# Nanobody recognition of 7,8-dihydroneopterin aldolase

The target is 7,8-dihydroneopterin aldolase from Chromatiales.

Target sequence: MTDADQPLAPPLPTTLPTDRILVQGLEFETIIGILPAERETPQPLRVDLVLEVESFRRAVISEHIDQTVDYAAVSRRVMEIAREGRFQLVETLAERCCQALLAEFPVRRVTMRALKPHALAEAAGVGVEITREVATGEGA

Starting nanobody, numbered sequentially along the chain: DVQLQESGGGLVQAGGSLRLSCAASGSTSGIHVMGWWRQAPGKEREFVARISSSGDIYLADSVKGRFTISIDSAENTLALQMNRLKPEDTAVYYCFADDNIVYWGQGTQVTVSS

Predicted structure:
């Protein structure tokens, strides 16, 4: 056996598995919602992101931060969009964020969950979760 | 609305250089980020580079050290300086601008011959 202790590299699949970057529990105050009080007073919005990238292997091999997606930059961009947009619908806020992230960062797919943790007293939060991915350049 | 027009593409020998330009016109005051993606035949789109209005730059690994991105904010013109070009850089290069929505150019062909 040649190099008997070294495993064979697996073949690459036709549809490559993707590694994911997570932003969990990003919370900030913003104007969001349709109710009169919501239009006047900022409220907490909690955002979770899953960013699918091709692979971490280049970043792992090189040990360089610039070889991977900067999750702090992603988080700042989401907060900026929300604060500038003062959106009525959480759906609109989520759609806008996903489209911006797909264009501005080297990510293949974005899943975004956006919850209003205080909008319904009986619930820990209410909101939406959407998934968008890089396509043939057809925008929303 | 924002309109984007790319220029500067063409055929170049490996090791050579090209400079792509992307002129933005229309309602440009709200643009936060501009950048480039590329697509080679039979491949998925690949992120190349972006620059924010505050000057933050992000380059893909495959082009770092070889490509430089810049923007002339007075003319709303984005540039991509491409040096030490390789056949693997052959693609259609698309400019984008992100405002409230993402705008795309029509693309410019870059062909690097060996």
């Amino acid at each position: 056996m040649t190099d008997a202790d070294q495993p064979l590299a697996p073949p690459l699949p036709t549809t490559l598995p993707t590694d994911r970057i997570l932003v969990q529990g990003l919370e900030f105050e913003t104007i969001i919602g349709i109710l009169p009080a919501e239009r006047e007073t900022p409220q907490p919005l909690r955002v979770d992101l899953v960013l699918e990238v091709e692979s971490f292997r280049r970043a792992v091999i090189s040990e360089h931060i610039d070889q991977t997606v900067d999750y702090a930059a992603v988080s700042r961009r989401v907060m900026e969009i929300a604060r500038e947009g003062r959106f009525q619908l959480v759906e609109t806020l989520a759609e806008r964020c996903c489209q911006a992230l797909l264009a501005e960062f080297p990510v293949r797919r974005v899943t975004m969950r956006a919850l209003k943790p205080h909008a319904l007293a009986e619930a820990a939060g209410v909101g939406v979760e959407i998934t968008r991915e890089v396509a043939t350049g057809e925008g929303a | 609305d924002v309109q984007l027009q790319e220029s500067g593409g063409g055929l170049v020998q490996a090791g050579g250089s090209l400079r792509l330009s992307c002129a933005a016109s229309g309602s440009t005051s709200g643009i936060h980020v501009m950048g480039w993606w590329r697509q080679a035949p039979g491949k998925e789109r690949e992120f190349v580079a972006r620059i924010s209005s505050s000057g933050d730059i992000y380059l893909a690994d495959s082009v770092k050290g070889r490509f430089t991105i810049s923007i002339d904010s007075a003319e709303n013109t984005l540039a991509l300086q491409m040096n030490r070009l390789k056949p693997e850089d052959t693609a259609v290069y698309y400019c984008f601008a992100d405002d409230n929505i993402v705008y795309w150019g029509q693309g410019t062909q870059v062909t690097v011959s060996s």

All structures and effects on binding described here come from computational prediction, not from experiment.

## 1. R50K

The starting design is the first reference. Its R50, in CDR2, hydrogen-bonds to the backbone of target E104 and packs against E104 and F105. With lysine here, predicted binding is greatly reduced, and no reliable pose emerges. Lysine keeps the charge but lacks the broad guanidinium group, on which this particular design may depend.

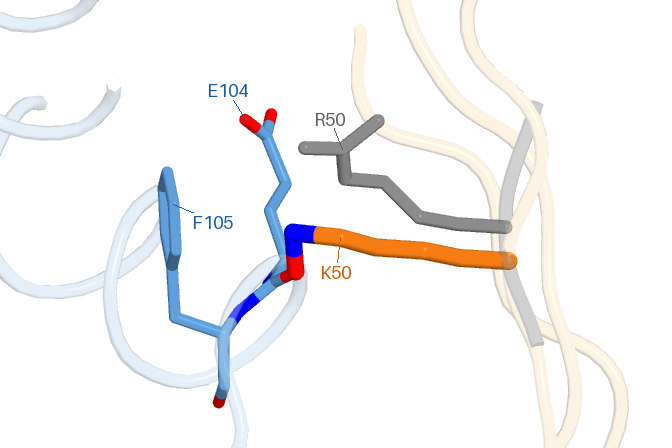
R50K beside target E104 and F105, with the old side chain gray, the new one orange and target residues blue. Each close-up shows one of several predicted models, with close polar atoms joined by dashes; some don't hold up in repeat predictions, and the text doesn't count them.

## 2. H32F

H32 in CDR1 rests against target R77 and hydrogen-bonds to E84. Phenylalanine is predicted to be highly damaging, leaving the nanobody without a convincing placement. A larger ring that cannot form side-chain hydrogen bonds probably suits these charged helical residues poorly.

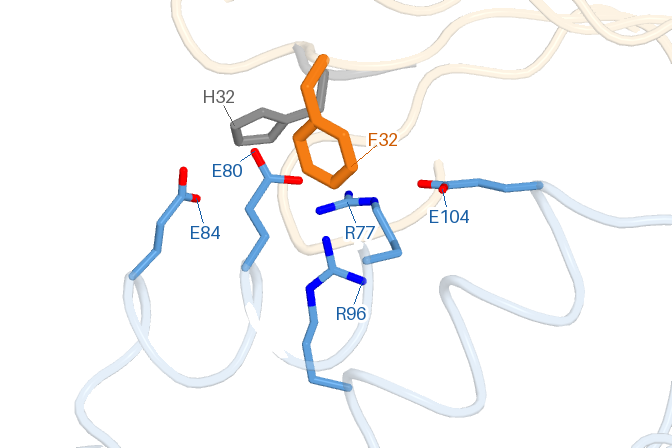
H32F, overlaid on the reference pose, with target R77, E80, E84, R96 and E104.

## 3. V33I

The neighbouring CDR1 residue, V33, packs against target E104. Its replacement by isoleucine is expected to reduce affinity. The complex becomes uncertain, perhaps because there is little room for an extra carbon.

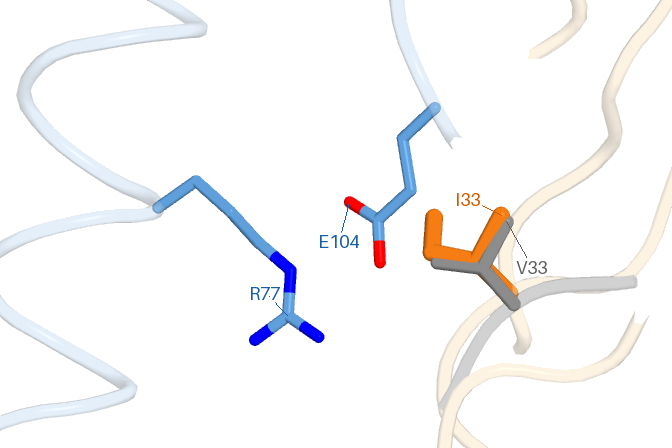
V33I near target R77 and E104.

## 4. H32S

Serine replaces the histidine that touches target R77 and E84. Predicted binding is improved, and this design becomes the reference. S32 gives up the bond to E84 and hydrogen-bonds to R77 instead. A small hydroxyl-bearing side chain seems a better partner for the arginine than either ring.

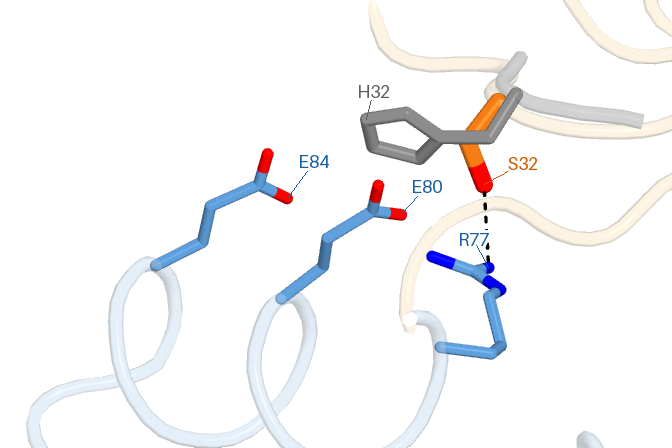
H32S with target R77, E80 and E84.

## 5. Y58R

Y58 in CDR2 hydrogen-bonds to the backbone of target T68 and lies against P106. Arginine is expected to reduce affinity sharply. R58 forms a salt bridge with target D70, but the tyrosine's contacts disappear, as does the packing of binder R50, D61 and K64 on target F105, Q67 and D66, respectively. Reaching the new partner may pull this edge of the interface out of register.

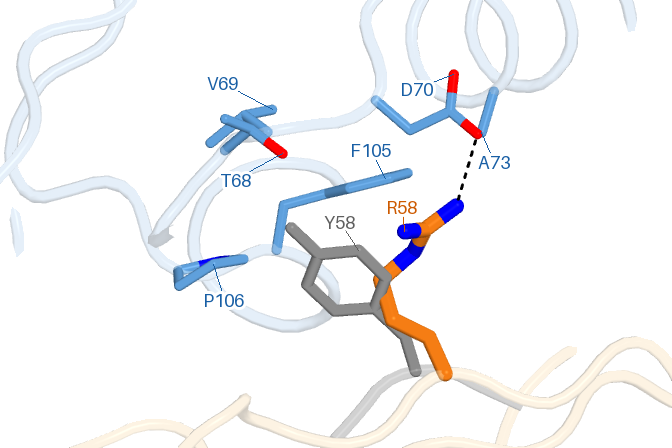
Y58R among target T68, V69, D70, A73, F105 and P106.

## 6. R50S

Binder R50, which contacts target E104 and F105, is shortened to serine. Predicted binding is reduced. S50 keeps both the backbone hydrogen bond and the packing at E104, but misses F105. Elsewhere, binder E44 and D61 gain packing on target T136 and R58, while binder K64 loses a salt bridge to target D66. The loss of reach or of positive charge near E104 may be responsible.

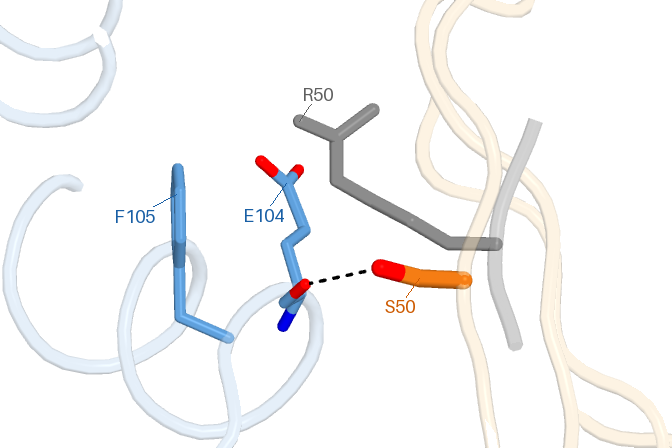
R50S next to target E104 and F105.

## 7. V33I

Isoleucine again replaces the valine that leans on target E104, now with S32 beside it in the binder. The replacement is predicted to be severely damaging, and again no dependable pose results. Shrinking the neighbour apparently does not make room at position 33.

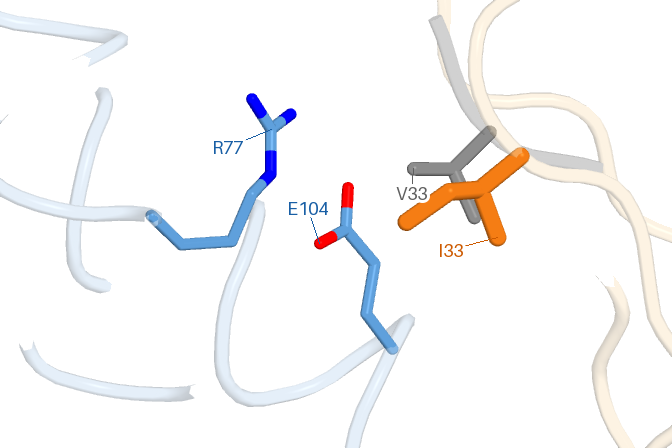
V33I in the S32 design, with target R77 and E104.

## 8. D56G

D56 in CDR2 has no persistent contact with the target. Glycine here is expected to reduce affinity. It makes no lasting contact either, so the interface offers no direct explanation; a more flexible CDR2 is one possibility.

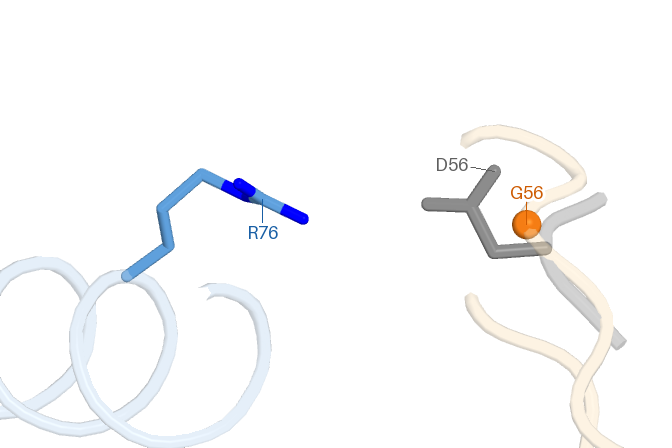
D56G with target R76.

## 9. R50G

This replacement removes the binder side chain that meets target E104 and F105. Predicted binding is strongly reduced, with no trustworthy arrangement of the two proteins. Serine at least preserved the contacts with E104, which suggests that position 50 needs a side chain able to engage that residue.

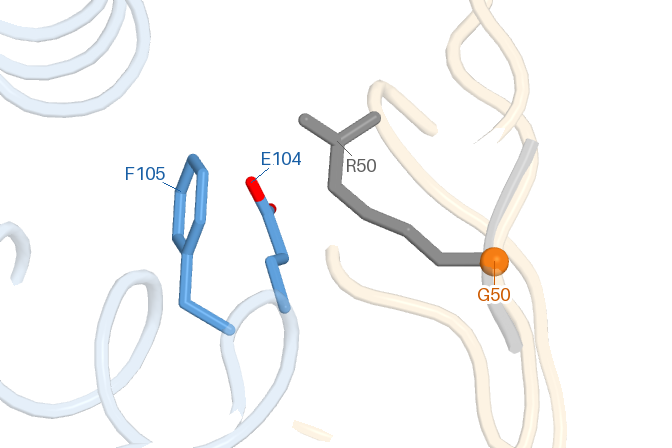
R50G, superimposed on the reference pose, with target E104 and F105.

## 10. V33G

Binder V33, in contact with target E104, becomes glycine. A large loss of affinity is expected, and the model finds no secure pose. Since both enlarging and removing the side chain are unfavourable, valine probably fits its space closely.

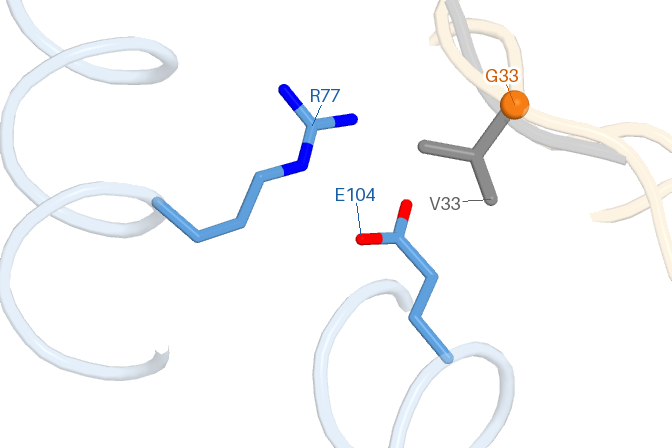
V33G, placed on the reference pose, with target R77 and E104.

## 11. D98S

D98 in CDR3 forms salt bridges with target R77 and R96, but also packs against the like-charged E104. Serine is predicted to be tolerated, with no clear gain, so the reference keeps D98. S98 hydrogen-bonds to E104 and still packs against it. The backbone of binder D99 gains a hydrogen bond to R77, and binder Y58 and D61 pick up packing on target D66 and R58. These gains, with the relief of repulsion, may offset the lost salt bridges.

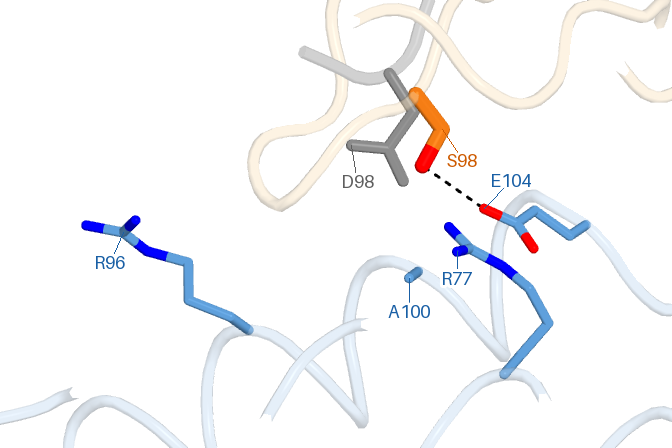
D98S amid target R77, R96, A100 and E104.

## 12. V102T

V102 in CDR3 packs against target A103. With threonine, predicted binding is markedly reduced and the pose becomes unreliable. The two side chains have nearly the same shape, so the likely cost is placing a hydroxyl against a nonpolar methyl group.

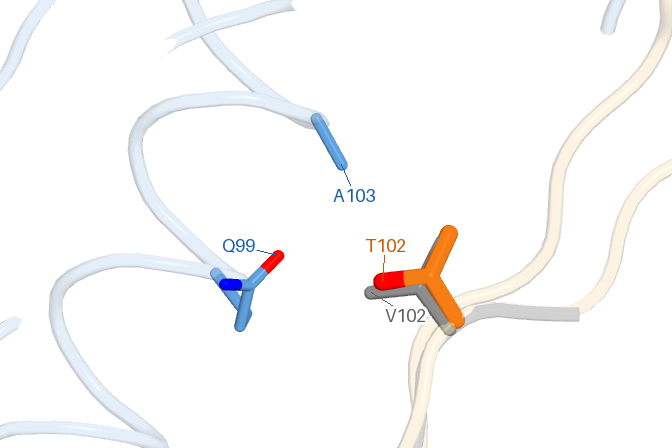
V102T beside target Q99 and A103.

## 13. I101G

I101, also in CDR3, makes no consistent contact with the target. Glycine is predicted to be advantageous, and the reference now carries H32S and I101G. G101 only grazes target R96, and the backbone of binder N100 loses its hydrogen bond to that residue. These contacts do not account for the gain, though glycine may let the loop turn with less strain.

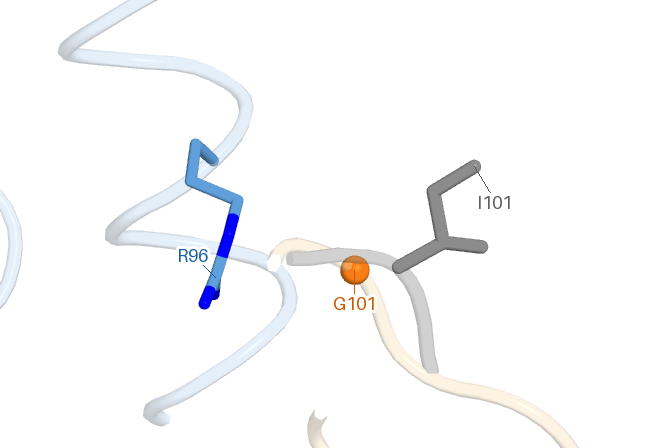
I101G near target R96.

## 14. S32L

Leucine replaces binder S32, the hydrogen-bond partner of target R77. It is expected to reduce affinity substantially. L32 merely brushes target R77, E80 and E84; elsewhere, binder Y58 gains packing on target F105 and binder F47 loses it on E104. As with phenylalanine, a bulky nonpolar group appears mismatched to this charged patch.

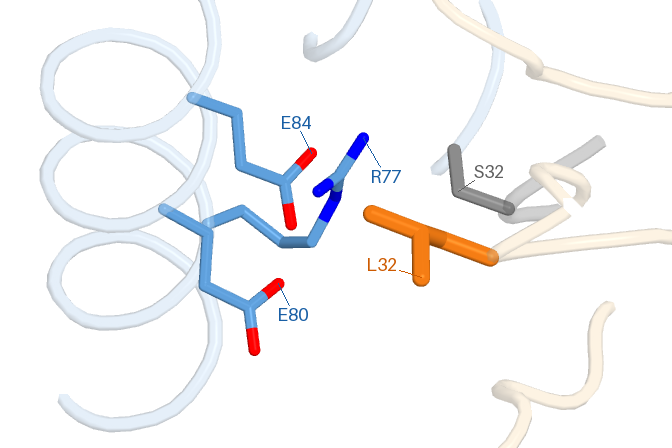
S32L facing target R77, E80 and E84.

## 15. R50K

Lysine again replaces the arginine that touches target E104 and F105, this time in a binder carrying S32 and G101. Predicted binding is improved, and this design becomes the reference.

K50 retains the backbone hydrogen bond and packing at E104 but leaves F105. Binder Y58 moves its hydrogen bond from the backbone of target T68 to that of D66, binder D61 gains one to target Q67, and binder F47 comes away from E104 and F105. The contrast with design 1 suggests that the earlier replacements permit a slightly shifted fit that suits lysine, although their separate roles are unresolved.

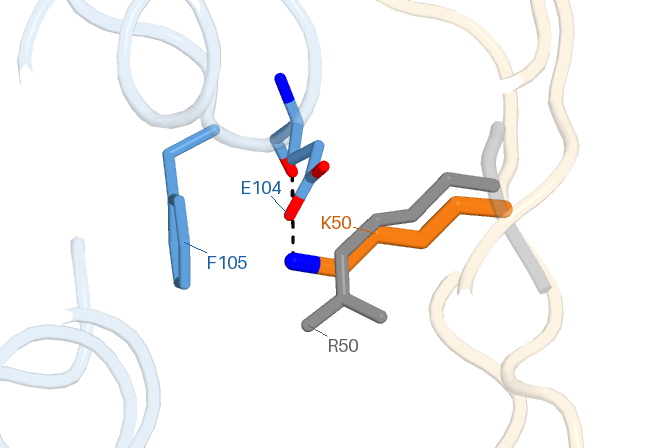
R50K in the S32 and G101 design, with target E104 and F105.

## 16. S52D

S52 in CDR2 lacks any stable contact with the target. With aspartate, predicted binding is essentially unchanged, and the replacement is not kept. D52 also finds no partner, so its charge probably lies too far away to matter.

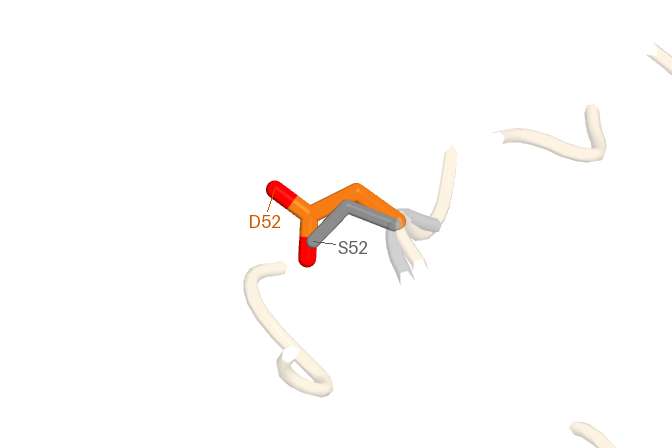
S52D, with no target residue close enough to be drawn.

## 17. Y58K

Binder Y58 now hydrogen-bonds to the backbone of target D66. Lysine is predicted to be tolerated without benefit, and the reference retains tyrosine. K58 makes a hydrogen bond to the same backbone, so a donor seems to matter more here than a ring. Arginine, tried in an earlier reference, was drawn to target D70 instead.

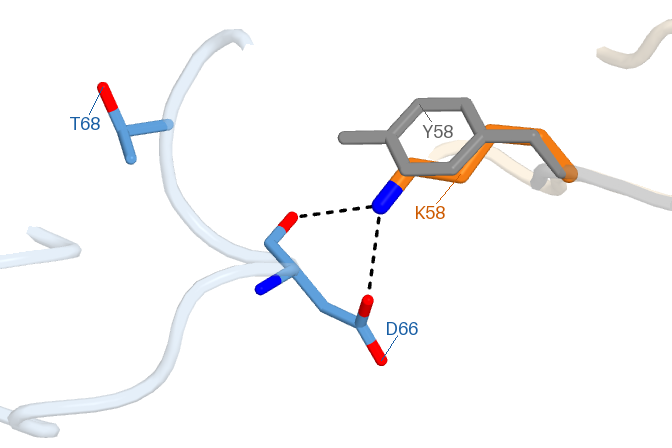
Y58K with target D66 and T68.

## 18. F96W

F96 in CDR3 lies against target A103 and E104. Tryptophan is expected to reduce affinity drastically, and no credible pose remains. Its double ring is probably too large to sit against this part of the helix.

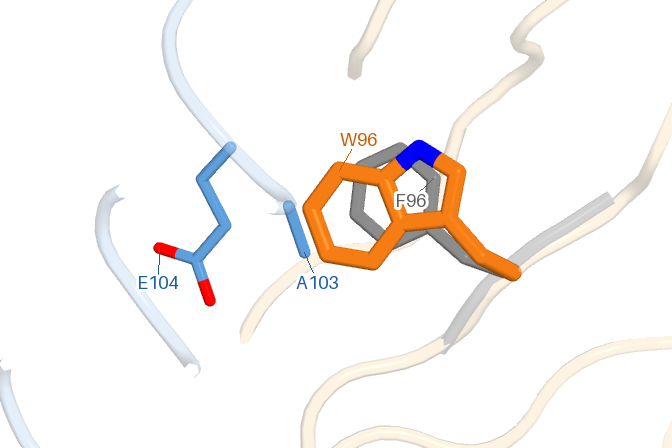
F96W, overlaid on the reference pose, with target A103 and E104.

## What the target asks of a binder

The best design is design 15, which combines H32S, R50K and I101G. Its predicted binding is greatly improved over the start, although confidence in the modelled interface is only moderate.

Final sequence: DVQLQESGGGLVQAGGSLRLSCAASGSTSGISVMGWWRQAPGKEREFVAKISSSGDIYLADSVKGRFTISIDSAENTLALQMNRLKPEDTAVYYCFADDNGVYWGQGTQVTVSS

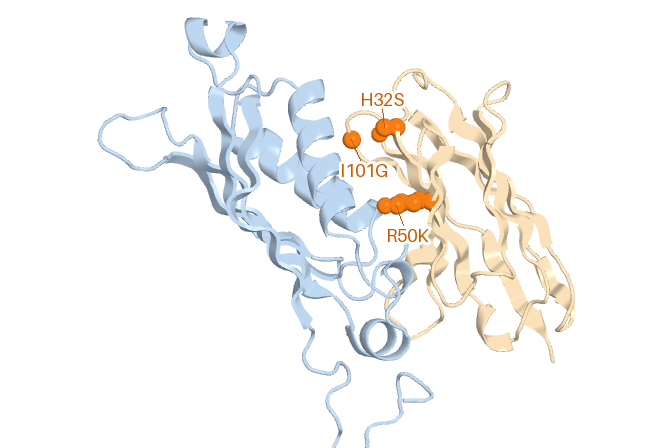
The final complex, with the target pale blue, the binder pale orange and side chains that differ from the start as orange spheres.

The modelled interface centres on target A103 and E104. Binder W37, F96, V102 and W104 surround A103, while V33, K50, F96 and D98 pack against E104, and W37 and K50 hydrogen-bond to the backbone of this pair. The framework extends the contact: binder E44 and K64 form salt bridges with target R108 and D66, and binder F47 rests on target P106.

At the centre, the predictions favor closely fitted nonpolar side chains: valine at binder positions 33 and 102, and phenylalanine at 96. Position 50 does best with a long, positively charged donor, with lysine preferred only once S32 and G101 are present. Toward target R77, they favor a small polar residue at binder position 32, while 98 accepts aspartate or serine. Position 58 is served by a donor that reaches the target backbone near D66, and 101 by glycine.

The predictions argue against nonpolar bulk at binder position 32, enlargement at 33 or 96, a hydroxyl at 102, serine at 50, and glycine at 33, 50 or 56. They also disfavor arginine at 58 in the design where it was tried, since its new salt bridge comes at the expense of several established contacts.